# Substitutions in a minibinder against a bacterial HEPN domain protein

A tyrosine at the end of a helix is the landmark of this site, with an isoleucine beside it and a proline in the loop beyond. It belongs to the target, a bacterial HEPN domain-containing protein, which a 66-residue minibinder meets mainly through its first and third helices. All structures and binding changes here are computed, not measured.

Target sequence: MIYRDSKEKLSKEGLIKKSPVDYKAIENLMKRAYIDLKTAKRNIEDDQECAYNCAYNAMLRSGLALMFSEGFRPEIKDKHLTIVRFASSVLGDEFEKLINNYDFMRRKRHRFIYEPDIPCSRKEAEDAINTAEEFVSKISKLIREKMPQKEFNFKK

Starting binder: DVLDELMDLLSDGDPKAVSTAGVKRVAEVKNSPDANSPASQKELKSLAKLGRLAVHMTRSRQADQQ

Predicted complex (target, then binder):
């Protein structure tokens, strides 16, 4: 288990802060996540690294939406990792593999830029899209279950 | 670090800002005294990759919004 975190631990580390729930911001983040997934799938044949980065962005935006739905926002320091750790704390041990894949993608996207001669394979892009689809879908379900009185429109 | 900043811009969904800042950084590296060093040439490759990603993501997003 990469991250055995809690909201309390992240708050004590100064990595998240309480924030009023903003339903429109949550909706907009999830809408963007679904657009990023669509863009990732469109690019799988022509630009595997673009597909990989769009898939990662979809997870980042939906992870941020999850955090917003819980009444928190990340601090600027270590924002990307904080979102992974927060998602781990909410999703729990059942989703350990999904969280590990998300964290691997966070680190790997960085390496593709700093090691520019290392290509992103089609297999890597496909796996990234599959991971992002599972993550965004799970986050969407959790947010809707948490706020059943809100009629979110994530796919328009 | 400029590459980290550009990667954050790419992740935050602002590919046009990546292109603008990337072009500026390329010019800075090319005009520096050590432009031909292995480190500078590697940075130029990284900047070129970021630029290609930003352009491709911008075009794909425009198509997806239509």
């Amino acid at each position: 288990m990469i991250y055995r975190d809690s909201k309390e631990k992240l708050s004590k580390e100064g990595l998240i802060k309480k924030s009023p729930v903003d339903y429109k911001a949550i909706e907009n983040l999830m809408k963007r996540a679904y657009i990023d997934l669509k863009t990732a799938k469109r690019n799988i044949e022509d630009d595997q690294e673009c597909a990989y980065n769009c898939a990662y962005n979809a997870m980042l935006r939906s992870g941020l939406a999850l955090m917003f739905s819980e009444g928190f926002r990340p601090e600027i320091k270590d924002k990307h990792l904080t979102i992974v750790r927060f998602a781990s704390s909410v999703l729990g041990d059942e989703f350990e593999k999904l969280i590990n894949n998300y964290d691997f993608m966070r680190r790997k996207r960085h390496r593709f830029i700093y090691e520019p001669d290392i290509p992103c394979s089609r297999k890597e892009a496909e796996d990234a899209i599959n991971t992002a689809e599972e993550f965004v879908s799970k986050i969407s379900k959790l947010i809707r279950e948490k706020m059943p009185q809100k009629e979110f429109n994530f796919k328009k | 670090d400029v590459l980290d900043e550009l990667m954050d811009l790419l992740s935050d969904g602002d590919p046009k800002a990546v292109s603008t800042a990337g072009v500026k950084r390329v010019a800075e590296v090319k005009n520096s005294p050590d432009a031909n060093s292995p480190a500078s040439q590697k940075e130029l490759k990284s900047l070129a990759k970021l630029g290609r990603l930003a352009v491709h993501m911008t075009r794909s997003r425009q198509a997806d919004q239509q």

Each mutant is made from and compared with the baseline, the best design so far. Substitutions are always in the binder.

## 1. M57Q

The predicted consequence of M57Q for complex formation is a loss. Binder Met57, in helix 3, rests against target Cys50 and Cys54, whereas glutamine only grazes target Asn57 and Arg61. A polar amide probably covers the cysteines less well.

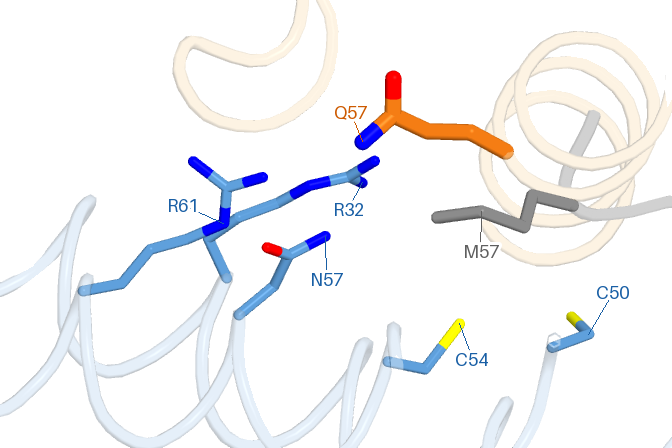
M57Q, with the old side chain gray, the new one orange, and target residues including Cys50 and Cys54 blue. In every panel, a dashed line is a polar contact in that particular model; only those that persist from model to model count as bonds in the text.

## 2. M57Q, S60T, Q65M

For M57Q, S60T and Q65M, all in helix 3, predicted binding is weakened. Gln57 hydrogen-bonds to target Asn53 but lacks the Cys50 contact. Thr60 trades target Asn43 for Arg42, and Met65 reaches target Ile35. Together, the new contacts apparently fail to replace the old.

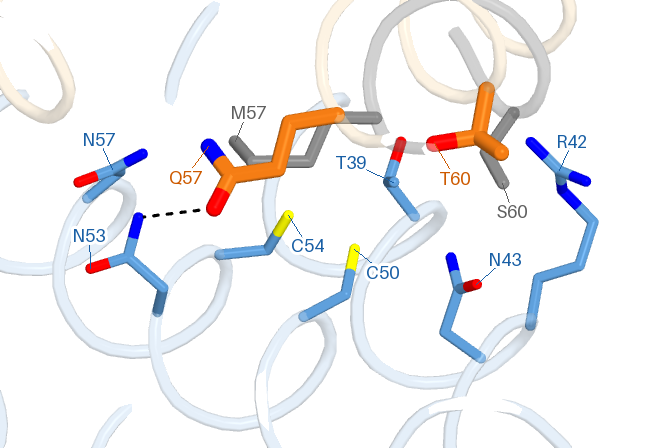
M57Q and S60T near target Arg42, Asn43, Asn53 and Cys54.

## 3. M7V, D8N, S60G

Per the model, binding after M7V, D8N and S60G moves sharply upward. In helix 1, Val7 keeps methionine's contacts with target Arg109, His110 and Ile113 but leaves Tyr114. Where Asp8 merely brushes target His80, Asn8 hydrogen-bonds to target Arg109 and His110. In helix 3, Gly60 gives up a bond to target Asn43.

Binder Leu3, Asp4 and Ser11 also gain packing, suggesting that helix 1 seats better, though this mutant alone cannot assign credit. All three substitutions enter the baseline.

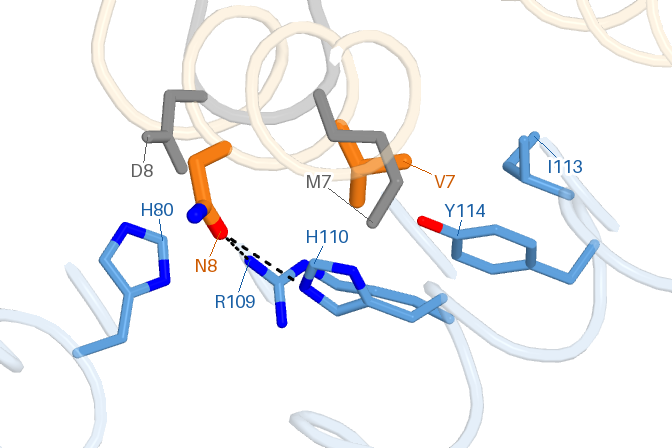
M7V and D8N near target Arg109, His110 and Ile113.

## 4. M57Q

On the new baseline, M57Q makes no appreciable predicted difference. Glutamine keeps target Cys54, drops Cys50 and Asn53, and hydrogen-bonds to target Asn57, which may offset the lost packing in this background.

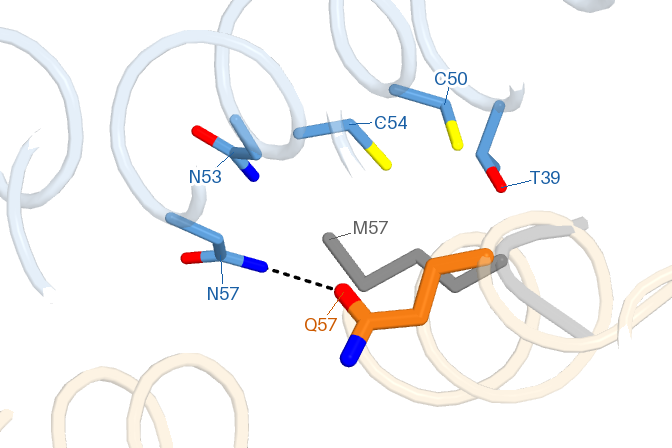
M57Q near target Cys50, Asn53, Cys54 and Asn57.

## 5. N8G

For N8G, predicted binding is greatly weakened. Glycine cannot make asparagine's hydrogen bonds to target Arg109 and His110, and binder Asp1 and Asp4 lose bonds too. The amide appears to anchor helix 1, and glycine may also loosen the helix itself.

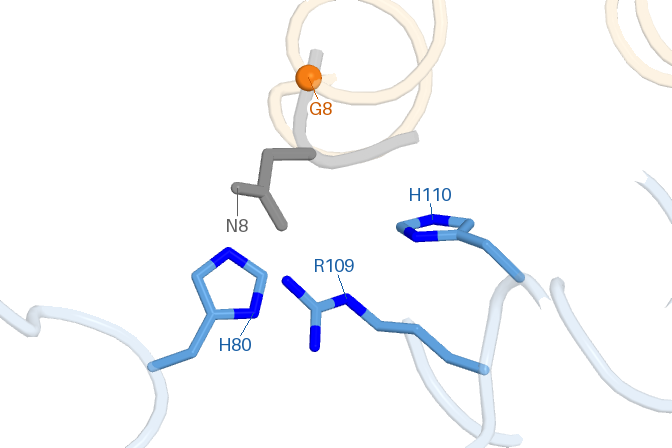
N8G near target His80, Arg109 and His110.

## 6. K49E, R52K, H56R

Modelled binding after K49E, R52K and H56R falls steeply. Binder Lys49, in helix 3, forms a salt bridge with target Glu49 and bonds to the backbone of target Phe112 and Pro116. Glutamate retains only Pro116 packing. Lys52 loses the salt bridge to target Asp47, while Arg56 gains one. Charge reversal is a plausible cause, but is not isolated.

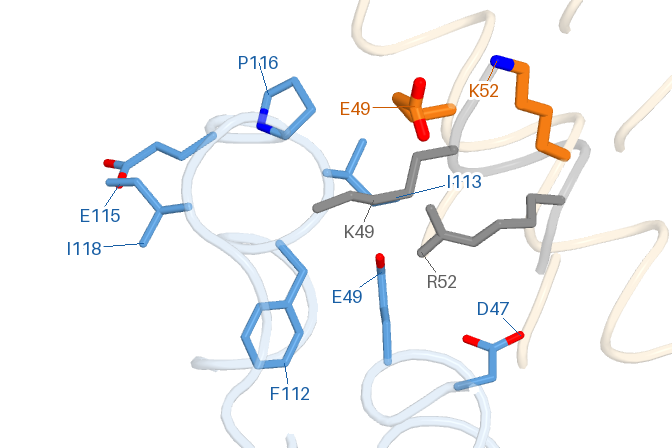
K49E and R52K near target Asp47, Glu49 and Pro116.

## 7. L3I, V7M, N8D

L3I, V7M and N8D bring a large predicted loss. Ile3 lacks leucine's contact with target Ile113, Met7 regains target Tyr114, and Asp8 forfeits the bonds to target Arg109 and His110. Helix 1 largely returns to its starting contacts.

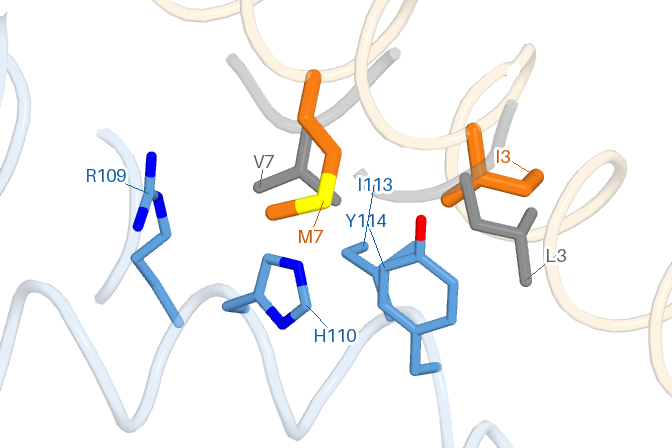
V7M and L3I near target Ile113 and Tyr114.

## 8. L53V, M57Q, R59N

With L53V, M57Q and R59N, binding is predicted to be much weaker. Val53 still touches target Glu49 and Cys50, while Gln57 leaves that cysteine. Asn59 loses all of arginine's links, to target Arg42, Asn43 and Asp46. Any of these helix 3 changes could contribute.

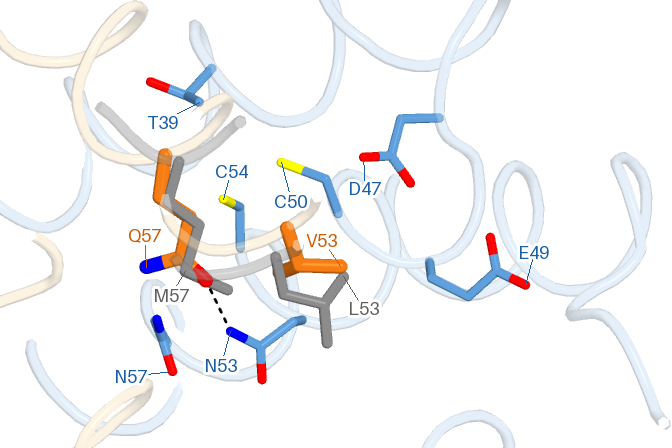
M57Q and L53V near target Glu49, Cys50 and Cys54.

## 9. V7L, S11N, R52L

Per the model, binding after V7L, S11N and R52L moves downward. Leu7 keeps valine's partners and Asn11 adds target Asn53 and His80, but Leu52 cannot form the salt bridge to target Asp47. Binder Leu3 and Asp4 shed contacts, perhaps because the larger side chains displace helix 1.

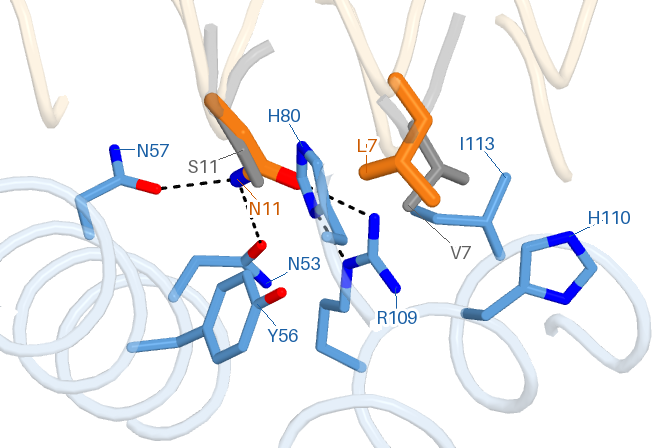
S11N and V7L near target Asn57, His80 and Arg109.

## 10. D1H

D1H has essentially no predicted consequence for complex formation. The binder's terminal aspartate packs against and hydrogen-bonds to target Tyr114, which histidine hardly reaches. A contact at a flexible chain end may be worth little.

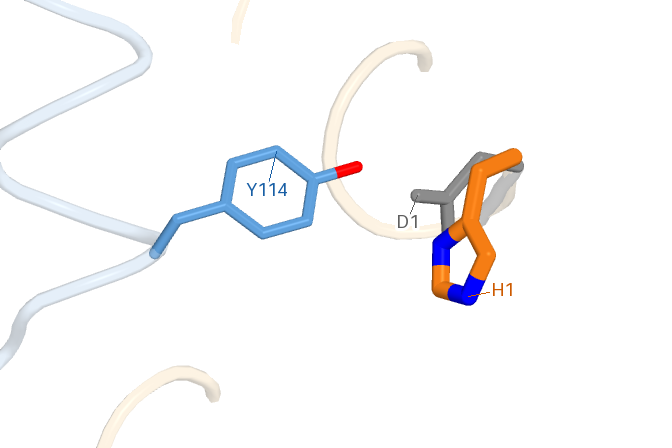
D1H beside target Tyr114.

## 11. V7M, N8D, H56R

For V7M, N8D and H56R, predicted binding is weakened. Arg56 turns histidine's hydrogen bond with target Asp47 into a salt bridge, and Met7 keeps valine's partners. However, Asp8 loses the bonds to target Arg109 and His110, and packing thins along helix 1, which probably outweighs the new charge pair.

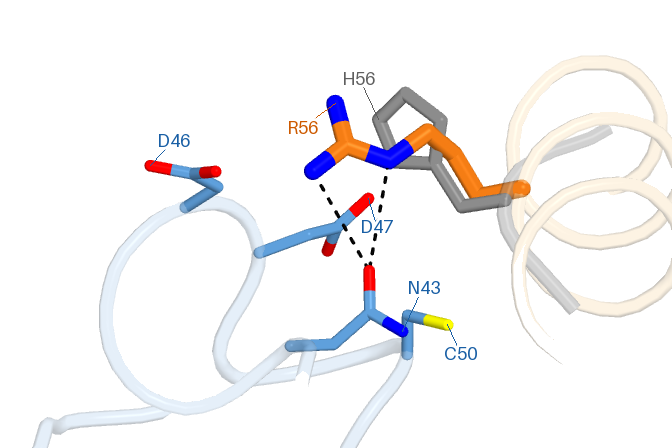
H56R near target Asn43, Asp47 and Cys50.

## 12. K45I, S46V, K49V

Computed binding after K45I, S46V and K49V drops sharply, and the binder cannot be placed reliably. In the baseline, these helix 3 residues form salt bridges to target Asp117 and Glu49 and hydrogen bonds to the target backbone. The nonpolar replacements can supply neither, though their own contacts are unknown.

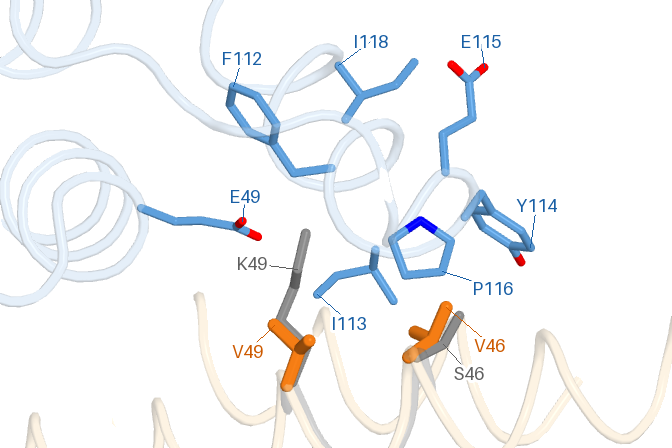
K49V and S46V laid onto the baseline pose, near target Glu49, Ile113 and Pro116.

## 13. D12E

D12E makes little or no predicted difference. In helix 1, glutamate keeps the hydrogen bond to target His80, loses the salt bridge to target Lys79 and adds a backbone-mediated bond with target Arg61. That salt bridge seems replaceable.

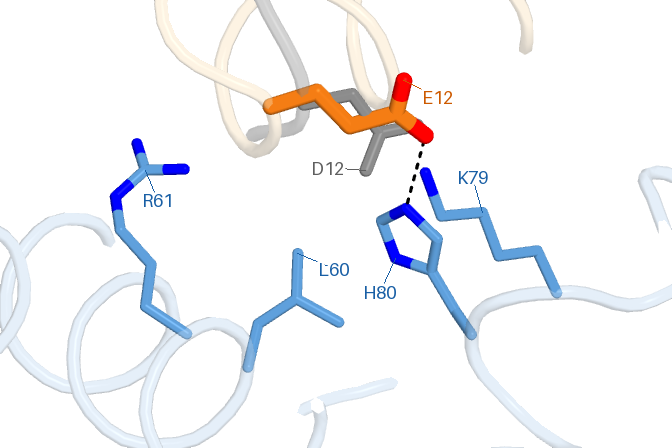
D12E near target Arg61, Lys79 and His80.

## 14. V7M

With V7M alone, predicted binding is weaker than the baseline's. Methionine exchanges target Arg109 for Tyr114, while binder Leu3 loses target Ile113 and binder Asp4 loses target His110. This isolates a benefit of valine, whose compactness probably lets its neighbors settle against the target.

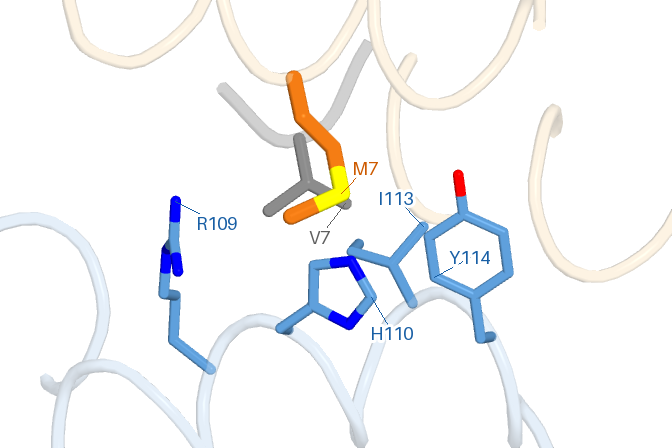
V7M near target Arg109, His110, Ile113 and Tyr114.

## 15. L53W

Per the model, binding after L53W moves far downward. Tryptophan keeps leucine's contacts with target Glu49 and Cys50 and adds Asn53, Phe112 and Ile113. Yet binder Asp4, Asn8 and Ser11 each lose a contact, so the bulky ring may wedge helix 1 out of position.

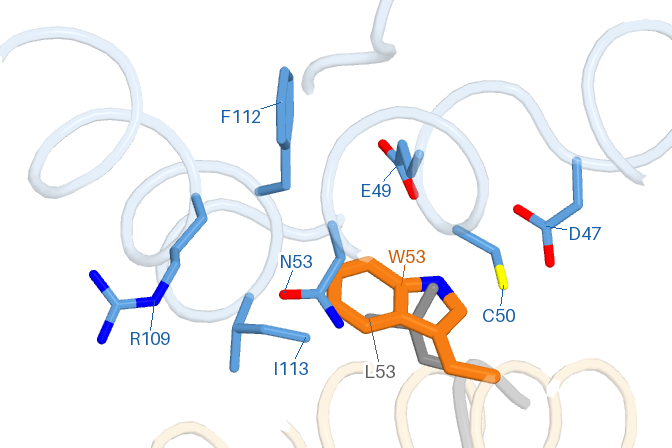
L53W near target Glu49, Cys50, Phe112 and Ile113.

## 16. D4G, K49E, R59L

The predicted consequence of D4G, K49E and R59L is a large loss. Gly4 gives up side-chain contacts with target His110 and Tyr114, and Leu59 loses arginine's polar links. Binder Glu49 now faces target Glu49, replacing a salt bridge with likely repulsion. The three effects cannot be separated.

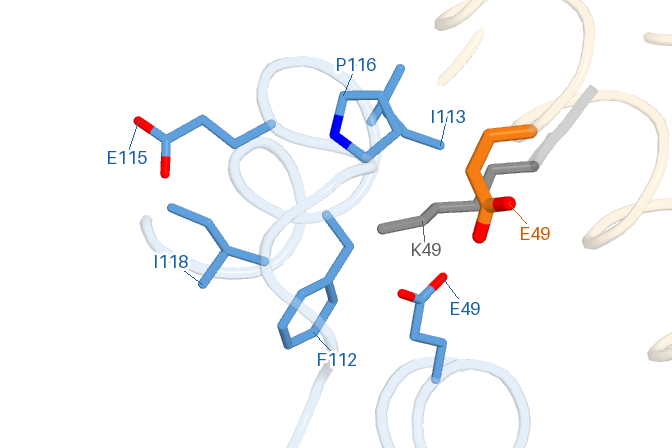
K49E near target Glu49, Phe112 and Pro116.

## 17. G60S

For G60S, predicted binding is about unchanged. Serine hydrogen-bonds to target Arg42 and Asn43, where glycine makes almost no contact, but other contacts shift and no net benefit appears. The gain in mutant 3 therefore probably comes from its helix 1 substitutions. Gly60 stays.

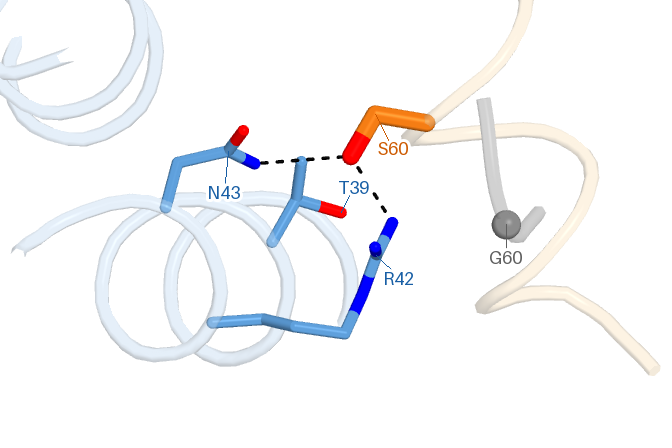
G60S near target Thr39, Arg42 and Asn43.

## 18. D64V

Modelled binding after D64V moves upward. Near the end of helix 3, aspartate's salt bridges to target Lys38 and Arg42 give way to valine packing against both and against target Ile35, which binder Gln65 now touches too. The isoleucine and the hydrocarbon stems of the basic residues seem to offer a nonpolar patch. D64V joins the baseline.

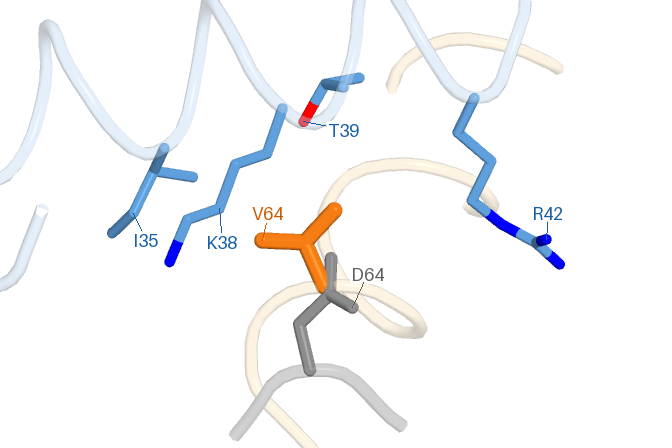
D64V near target Ile35, Lys38 and Arg42.

## 19. L10N, K42P, R52K

L10N, K42P and R52K bring a large predicted loss, with no dependable placement of the binder. In the baseline, Leu10 scarcely meets the target, Lys42 lies against target Pro116, and Arg52 pairs with target Asp47. Proline could disturb helix 3 and Asn10 the binder's own packing, but there are no new contacts to confirm either.

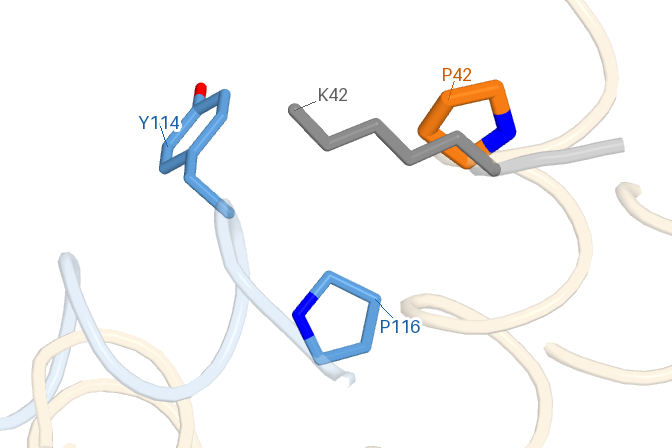
K42P laid onto the baseline pose, near target Tyr114 and Pro116.

## The final design

The best design is mutant 18, which carries M7V, D8N, S60G and D64V. It is predicted to bind far better than the start, with a confidently modelled interface.

Final binder: DVLDELVNLLSDGDPKAVSTAGVKRVAEVKNSPDANSPASQKELKSLAKLGRLAVHMTRGRQAVQQ

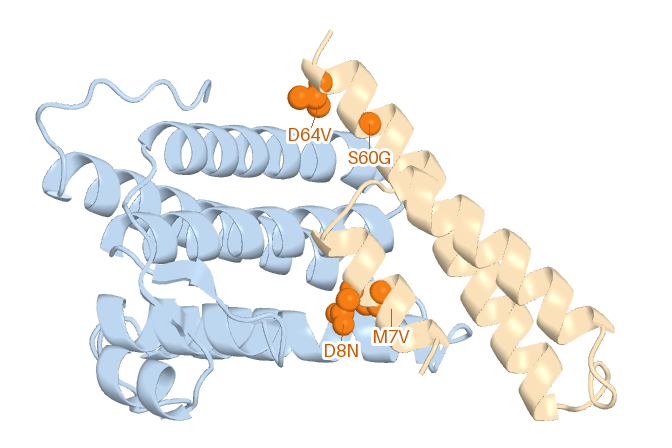
The final complex, with the target pale blue, the binder pale orange and the substituted side chains as orange spheres.

## What this target wants from a binder

Against target Arg109, His110, Ile113 and Tyr114, the predictions favor a closely seated helix 1, with compact valine at binder position 7 and hydrogen-bonding asparagine at 8, alongside Leu3 and Asp4. In helix 3, they favor leucine over tryptophan at 53, and a small nonpolar residue at 64 beside target Ile35. Methionine at 57 matches or beats glutamine.

The predictions also favor keeping binder Lys45, Lys49 and Arg52 opposite target Asp117, Glu49 and Asp47, though this evidence comes only from combined substitutions. Binder positions 1, 12 and 60 tolerate the single changes tried.

They disfavor added bulk at 7 or 53, glycine at 8 and, in combinations, acidic residues at 8 or 49. Extra contacts from one side chain seem to help little when they unseat the rest of the interface.